An arginine on a loop of the target, a Tyr recombinase domain-containing protein from Bacteroidota, offered a positive charge at a site otherwise built largely from helices. The binder was a 117-residue nanobody, numbered here sequentially rather than by an antibody scheme. All structures and binding effects were computed, not measured.

Target sequence: MNIELIHRPKRYNPLPQVLSACEVTQIINVLENIKHKCMLSLIYSAGLRRSELLHMKIKDIDSQRMQLRILHSKGRKDRITPLSETALKLLRQYYLKYKPKDYLFEGQQGEQYSERSLALVLKNACLKAGIKKKVNLHMLRHSYATHLLEGGTDLRYIQELLGHKSSRTTEIYTHVSQKAINKIISPLDKLSIKIKGNEKI

Starting nanobody: QLQLVESGGGLVQAGGSLRLSCTASGSPLVMGWFRQGPGKEREFVAYISLVSGITYYADSVKGRFTISRDNAKNTLYLQMNSLKSEDTAVYYCAAWYLDGDDFYEVWGKGTRVTVSS

The two are predicted to dock like this:
């Protein structure tokens, strides 16, 4: 543990920044590459951590039940979240074009897509959309949480959807049912996302 | 350490008004009020996004309660008007923080509101 942080206090607590629904729409809609569009849409649609997106496998998408399985490691529990209707439409376009075999999003040699490449996708999308604030992948996840909260989603469900460790939440929220979770509408489905965009390879 | 301090509870006649306040440390993303009546589960009352200023109210209090904040401080207010006996509860302030990838909550100790007939 770093004891020096206690003795060298930072006198500021900057407010977390989130993106408006309009800003998220602009960022996603400027993307012409369907792989890039799917990656950012999926993060926002389900509040995914960067690692959760990059580790996701094709088998984790259940279009019959409209569910997304999110696998965790190291003390975080796995979770099932609703699959966004918009995300599914984008994923079907992506699958027809790229035909991934194991990882949902592959790098050039079929390996896991890189963290650096994903960060560049977001940076370039923001520049193209004219978004002036500095945006990182955490902001997409934060915007998901904030948009659900502002839309009236019960905070108990938001904590479950975000995948917090069970030890901090289990005694109060152990009866958040999967049936109730499955009825929550992804904030992505409330946006005007271009599905049949002009993709240029 | 993150702390929430509520005040303003008390005894009030039905039809009366009361103002609760809550002071938070740090920089929460969202603050709100919850309440727990006798023999009931804790229920949502209102929240406000400290990022956008958007507010949301439970149907049972809409039109009677107003949530607001002091822009100079992390102080949250709940103005409760037209109080009913059903509003009798312990009122809790809560704040939600983002810590990297984790969304977590901090709760106050609560302040008691009793509405007499």
């Amino acid at each position: 543990m770093n004891i020096e942080l206690i003795h060298r206090p930072k006198r500021y607590n900057p407010l977390p920044q989130v993106l408006s629904a309009c800003e998220v729409t602009q960022i996603i809609n400027v993307l012409e590459n369907i792989k890039h569009k799917c990656m950012l849409s999926l993060i926002y649609s389900a509040g995914l951590r960067r690692s959760e997106l990059l580790h996701m496998k094709i088998k984790d998408i259940d279009s019959q039940r409209m569910q997304l399985r999110i696998l965790h490691s190291k003390g975080r529990k796995d979770r099932i979240t609703p699959l966004s209707e918009t995300a599914l439409k984008l994923l079907r376009q992506y699958y027809l074009k790229y035909k991934p075999k194991d990882y949902l999003f592959e790098g050039q040699q079929g390996e896991q897509y890189s963290e650096r490449s994903l960060a560049l996708v977001l940076k370039n999308a923001c520049l193209k959309a004219g978004i002036k604030k500095k945006v990182n992948l955490h902001m997409l996840r934060h915007s998901y949480a904030t948009h659900l909260l502002e839309g009236g989603t019960d905070l108990r469900y938001i904590q479950e959807l975000l995948g917090h460790k069970s030890s901090r939440t289990t005694e109060i929220y152990t009866h958040v049912s999967q049936k109730a979770i499955n009825k929550i509408i992804s904030p992505l489905d409330k946006l005007s996302i271009k599905i049949k965009g002009n993709e240029k390879i | 350490q993150l702390q929430l301090v509520e005040s303003g509870g008390g005894l009030v006649q039905a039809g009366g008004s009361l103002r609760l306040s809550c002071t938070a440390s740090g920089s929460p993303l969202v603050m709100g009020w919850f309440r727990q009546g006798p023999g009931k589960e804790r229920e949502f009352v209102a929240y406000i996004s400290l990022v956008s200023g958007i507010t949301y109210y439970a149907d049972s209090v809409k039109g009677r309660f107003t949530i607001s904040r002091d822009n100079a401080k992390n102080t949250l207010y709940l103005q409760m008007n037209s109080l009913k006996s059903e509003d009798t509860a312990v009122y809790y302030c809560a704040a939600w923080y983002l810590d990297g990838d984790d969304f977590y909550e901090v709760w106050g100790k609560g302040t008691r509101v009793t509405v007499s007939s």

That arginine, target R49, formed a salt bridge with binder D102 and lay against binder D101. Binder L98 rested on target H142, while binder V30, Y47 and W96 covered target leucines L149 and L155. Each round began from the best design so far, called the parent.

## Round 1: positions 27, 29 and 98

The swaps were S to D at position 27, L to F at position 29 and L to T at position 98. This form was predicted to perform worse than the parent and was dropped. Binder L29 had rested on target P16 and binder L98 on target H142, while S27 only grazed the target. The variant could not be placed reliably, so no single swap could be blamed.

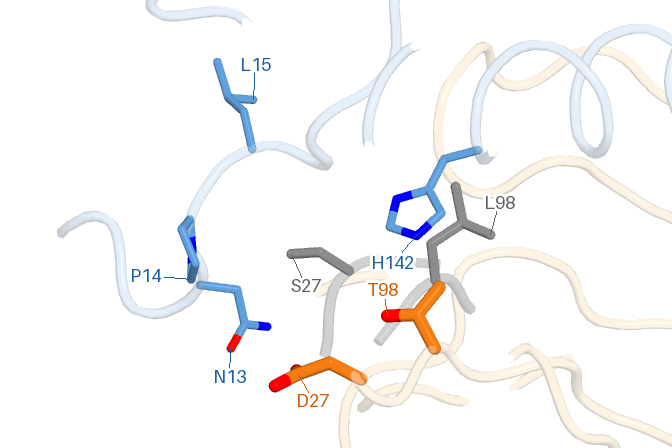
L to T at position 98 and S to D at position 27 near target N13, P14 and H142, with old side chains gray, new ones orange and target residues blue. Throughout, dashed lines are the polar contacts of just the one model drawn; a bond that most other predictions lack is treated as absent in the text.

## Round 2: position 103

Modeling suggested that F to Y at position 103 loosened binding, and the parent stayed. Binder F103 had lain against target Q159, L162 and H164, whereas the tyrosine variant gave no dependable complex. The added hydroxyl may have been hard to accommodate on that partly nonpolar surface.

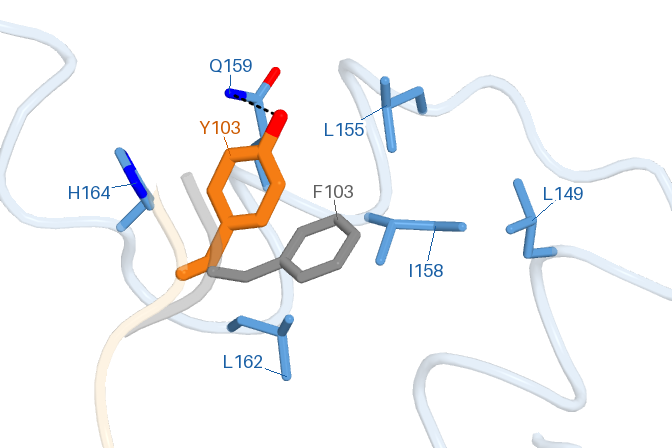
F to Y at position 103, with target Q159, L162 and H164.

## Round 3: position 26

The variant with G to P at position 26 kept its predicted affinity and was not adopted. Glycine and proline alike only brushed target N13. Binder W107 picked up target I172 as binder F103 left target H164. This peripheral position apparently tolerated a stiffer backbone.

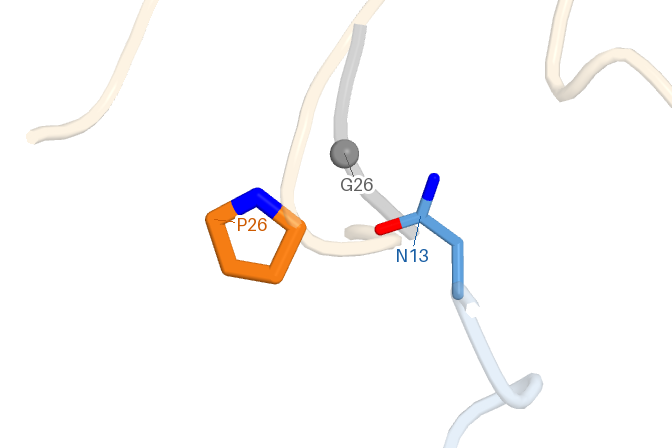
G to P at position 26, beside target N13.

## Round 4: position 27

After S to H at position 27, the binder was expected to hold on about as tightly as the parent, which remained. Serine had skimmed target N13, P14 and P16, and histidine settled on target L15. The binder shifted, bringing its W107 onto target I172 and taking its Y47 off target L149, perhaps an even trade.

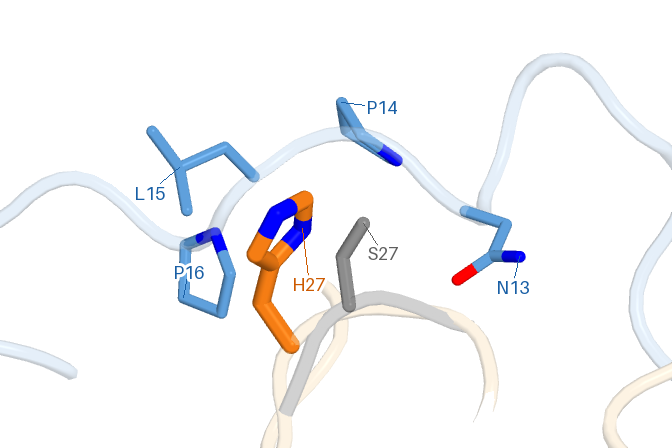
S to H at position 27, alongside target N13 through P16.

## Round 5: position 102

Predicted affinity for the variant with D to S at position 102 went down, so aspartate stayed. Binder D102 had paired with target R49, and the serine variant had no trustworthy placement. A short, neutral side chain cannot make that salt bridge, which probably explained the decline.

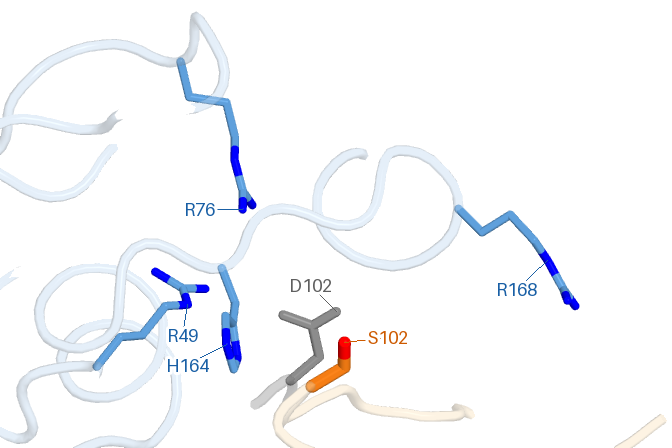
D to S at position 102, with target R49, R76, H164 and R168.

## Round 6: position 54

With I to Y at position 54, computed affinity stayed level, and the parent was retained. Both side chains leaned on target E150, so the larger ring and its hydroxyl seemed to find nothing further to use.

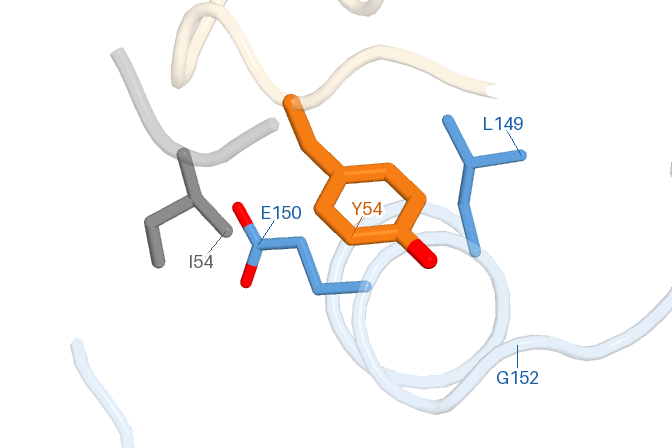
I to Y at position 54, near target L149, E150 and G152.

## Round 7: position 29

The form with L to F at position 29 alone was predicted to perform better than the parent, and replaced it. Phenylalanine sat on target P16 as leucine had, and binder Y56 gained contact with target L149. Aromatic rings often stack well on proline, a plausible source of the benefit. The result also suggested that round 1 had suffered from one or both of its other swaps.

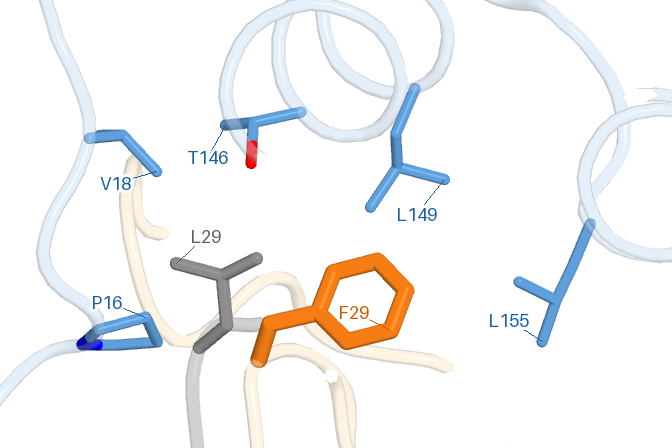
L to F at position 29, with target P16, V18, T146 and L149.

## Round 8: position 101

The modeled complex suggested that D to F at position 101 loosened binding, and the swap was discarded. The residue's backbone hydrogen bonds to target R49 and R141 survived, and the ring lay against target R49, L137 and H138. However, the aspartate's hydrogen bond to target H138 vanished. Binder F29 reached target A145, but binder V30 left target L149 and binder G100 lost a backbone hydrogen bond to target H142. This arginine-rich corner probably suited a carboxylate better than nonpolar bulk.

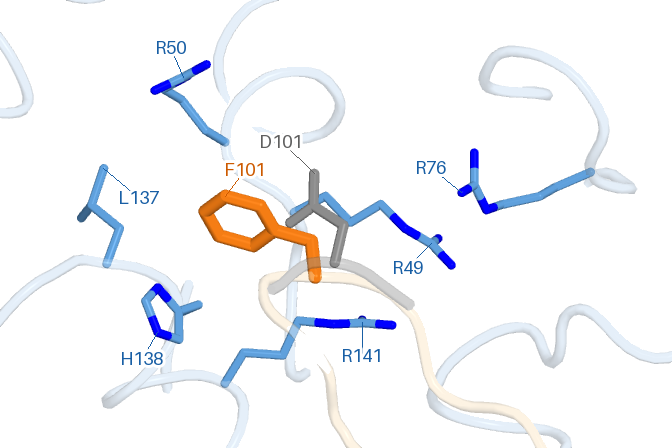
D to F at position 101, among target R49, L137, H138 and R141.

## Round 9: positions 47, 51 and 98

The variant combining Y to W at position 47, V to R at position 51 and L to F at position 98 gained predicted affinity and became the parent. Binder Y47 had touched target L155 and hydrogen-bonded to target Y173, while tryptophan spread over target D154, L155 and R156. Binder V51 had met target P16, V18 and T146, whereas arginine kept V18 and hydrogen-bonded to the P16 backbone. Binder F98 retained target H142 and added A145 and L162.

The binder also moved, bringing its F29 onto target A145 and T146 and its F103 off target H164. Fuller coverage of the helices may have helped, but the swaps could not be credited separately.

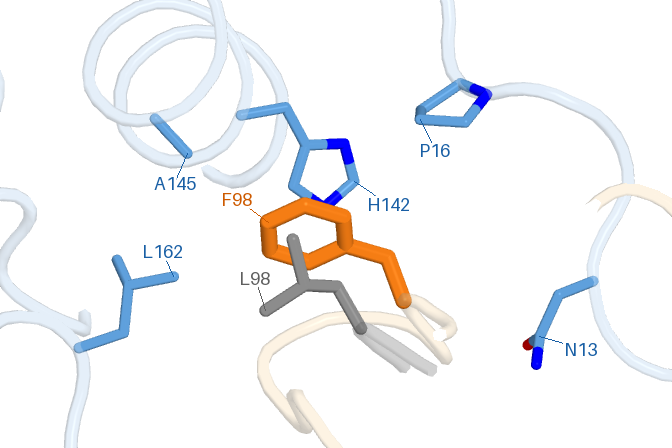
L to F at position 98, with target H142, A145 and L162.

## Round 10: position 98

After F to T at position 98, the binder was predicted to hold on far more loosely than the parent, so F98 stayed. Its ring had spanned target H142, A145 and L162, and no credible complex emerged without it. Small, polar threonine was probably unable to fill that space.

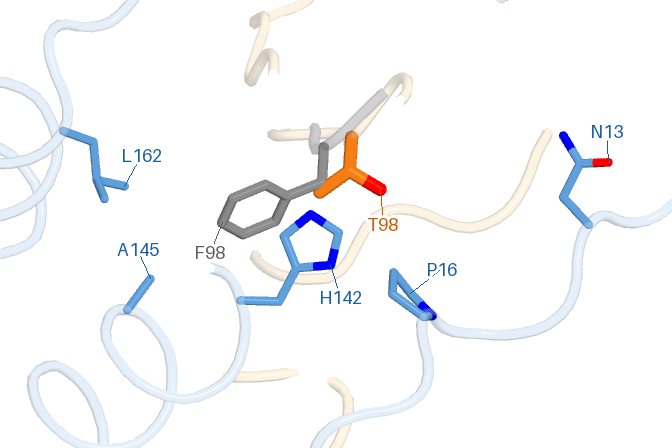
F to T at position 98, facing target H142, A145 and L162.

## Round 11: positions 30, 50 and 51

With V to A at position 30, L to Q at position 50 and R to S at position 51, predicted affinity stayed the same, and so did the parent. Alanine preserved valine's contact with target L155. Glutamine grazed target L15, where leucine had no consistent partner. Serine gave up arginine's contacts with target P16 and V18 and only skimmed target T146 and E150. Binder F29 gained target L155, while binder F34 lost target Y173. Binder R51 thus appeared dispensable, at least in this combination.

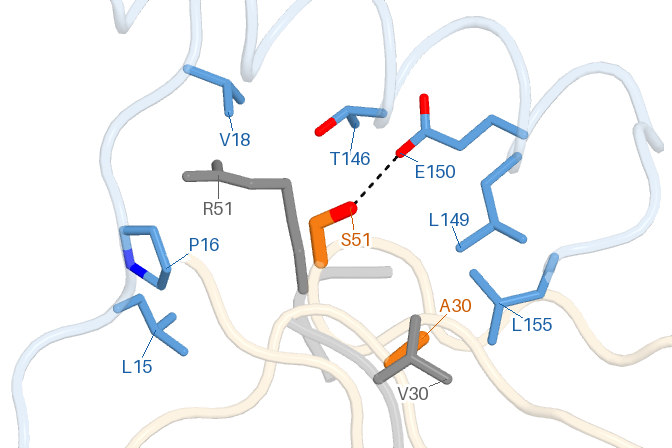
R to S at position 51 and V to A at position 30, with target P16, V18, E150 and L155.

## Round 12: position 99

For the variant with D to E at position 99, modeled affinity stayed level, and the swap was not kept. Aspartate had just reached target N13, and glutamate made no lasting contact. In a shifted complex, binder S27 hydrogen-bonded to the target N13 backbone and binder D102 paired with target R49. Binder F34 and Y56 left target Y173 and G152, respectively, possibly canceling those gains.

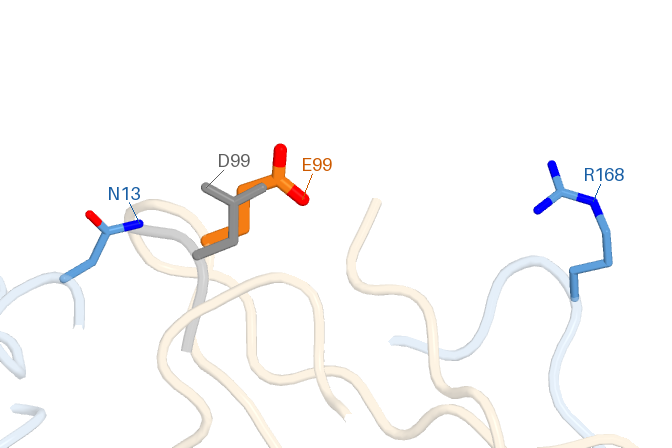
D to E at position 99, near target N13 and R168.

## Round 13: position 49

The form with S to N at position 49 was predicted to perform far worse than the parent and was rejected. Serine had scarcely met target L149, whereas asparagine hydrogen-bonded to target E150, as did binder S52. Binder D102 gained a salt bridge to target R49, and binder Y56 left target G152. These contacts did not explain so large a drop.

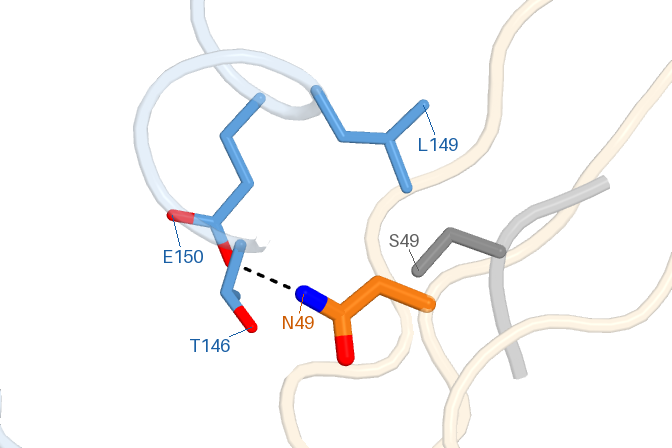
S to N at position 49, with target T146, L149 and E150.

## Round 14: positions 51, 98 and 101

Modeling suggested that R to D at position 51, F to T at position 98 and D to K at position 101 together loosened binding greatly. None was kept. The old residues had engaged, respectively, target P16 and V18, the patch around target H142, and target R49, H138 and R141. The variant had no reliable placement. Lysine may have been repelled by the target arginines, but threonine at 98 had already caused a large predicted loss alone.

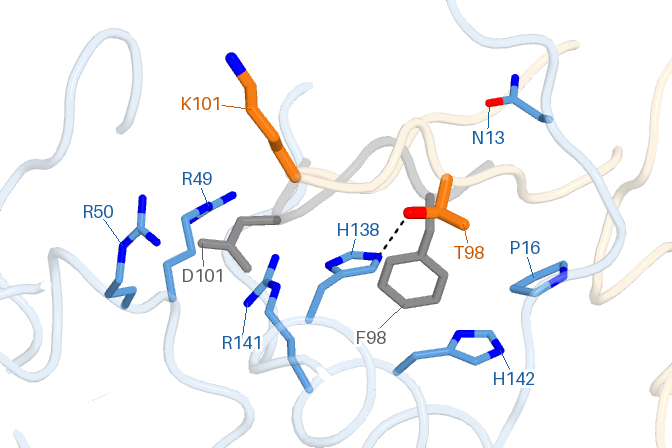
F to T at position 98 and D to K at position 101, with target R49, H138, R141 and H142.

## Round 15: position 103

The variant with F to V at position 103 lost predicted affinity and was set aside. Ring contacts with target Q159 and L162 gave way to a hydrogen bond from the valine backbone to target H164. The binder shifted, gaining polar links to target E150 and R49 but lifting its F29 off target A145, T146 and L149. The new bonds apparently did not repay the lost packing.

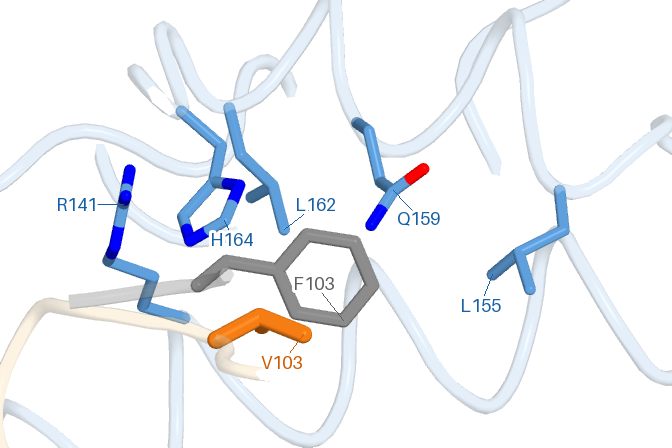
F to V at position 103, beside target Q159, L162 and H164.

## Round 16: position 50

After L to M at position 50, the binder was expected to hold on more tightly than the parent, and took its place. Neither side chain touched the target consistently. Binder F29 gained target H142 and binder D102 paired with target R49, so the effect was presumably indirect.

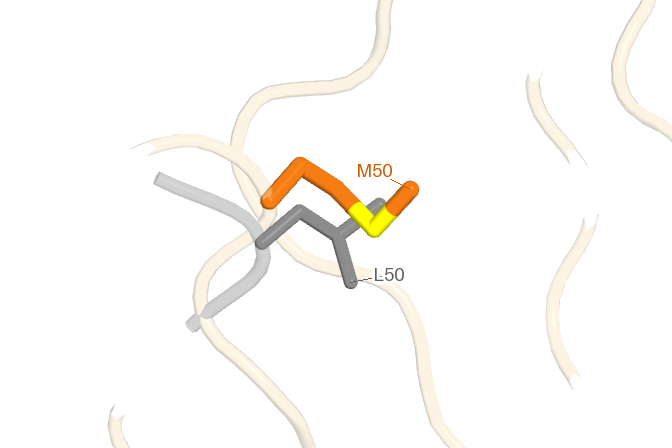
L to M at position 50, with no target residue close enough to draw.

## Round 17: positions 29, 49 and 52

With F to T at position 29, S to W at position 49 and S to Y at position 52, predicted affinity went down sharply, and the parent stood. Threonine kept none of the ring's contacts with target H142, A145, T146 and L149. Tryptophan covered target T146 and L149, which serine had hardly engaged, and tyrosine stayed on target E150. The binder gained contacts along target N13, L15 and P16, but its R51 left target V18 and its I54 left target E150. Losing binder F29 was a plausible cause, though position 49 had also been sensitive.

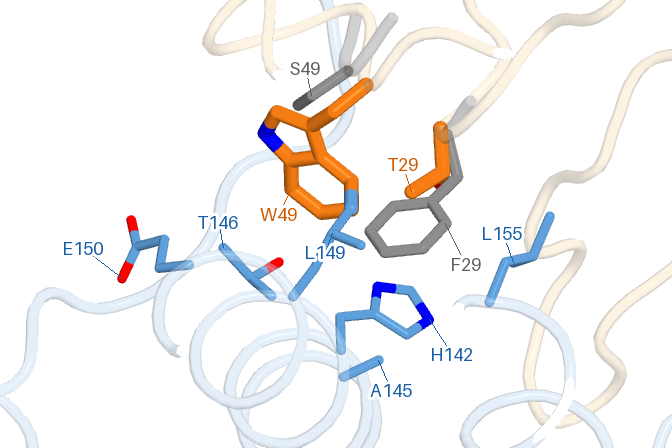
F to T at position 29 and S to W at position 49, with target H142, A145, T146 and L149.

## The resulting design

The best design came from round 16 and was predicted to bind far better than the start, with moderate confidence in its modeled interface. It carried F29, W47, M50, R51 and F98.

Final nanobody: QLQLVESGGGLVQAGGSLRLSCTASGSPFVMGWFRQGPGKEREFVAWISMRSGITYYADSVKGRFTISRDNAKNTLYLQMNSLKSEDTAVYYCAAWYFDGDDFYEVWGKGTRVTVSS

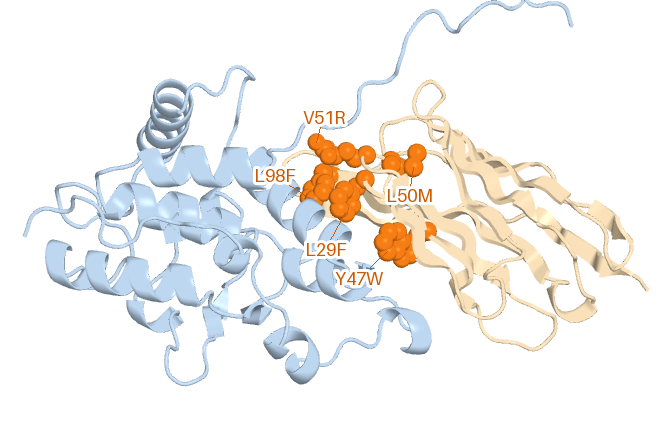
The final complex, with the target pale blue, the binder pale orange and side chains that differ from the start as orange spheres.

The predictions favored phenylalanines against the target's helices: binder F29 on target H142, A145, T146 and L149, binder F98 on target H142, A145 and L162, and binder F103 on target Q159 and L162. They also favored aspartates at the basic patch, where binder D101 met target R49 and R141, and binder D102 formed salt bridges with target R49, R76 and K165. Methionine was preferred at binder position 50, while positions 26, 54 and 99 tolerated their swaps without benefit.

The changes to avoid in the binder, by these predictions, were threonine at 98, tyrosine or valine at 103, loss of either aspartate, asparagine in place of the small serine at 49 and, less certainly, a small polar residue at 29.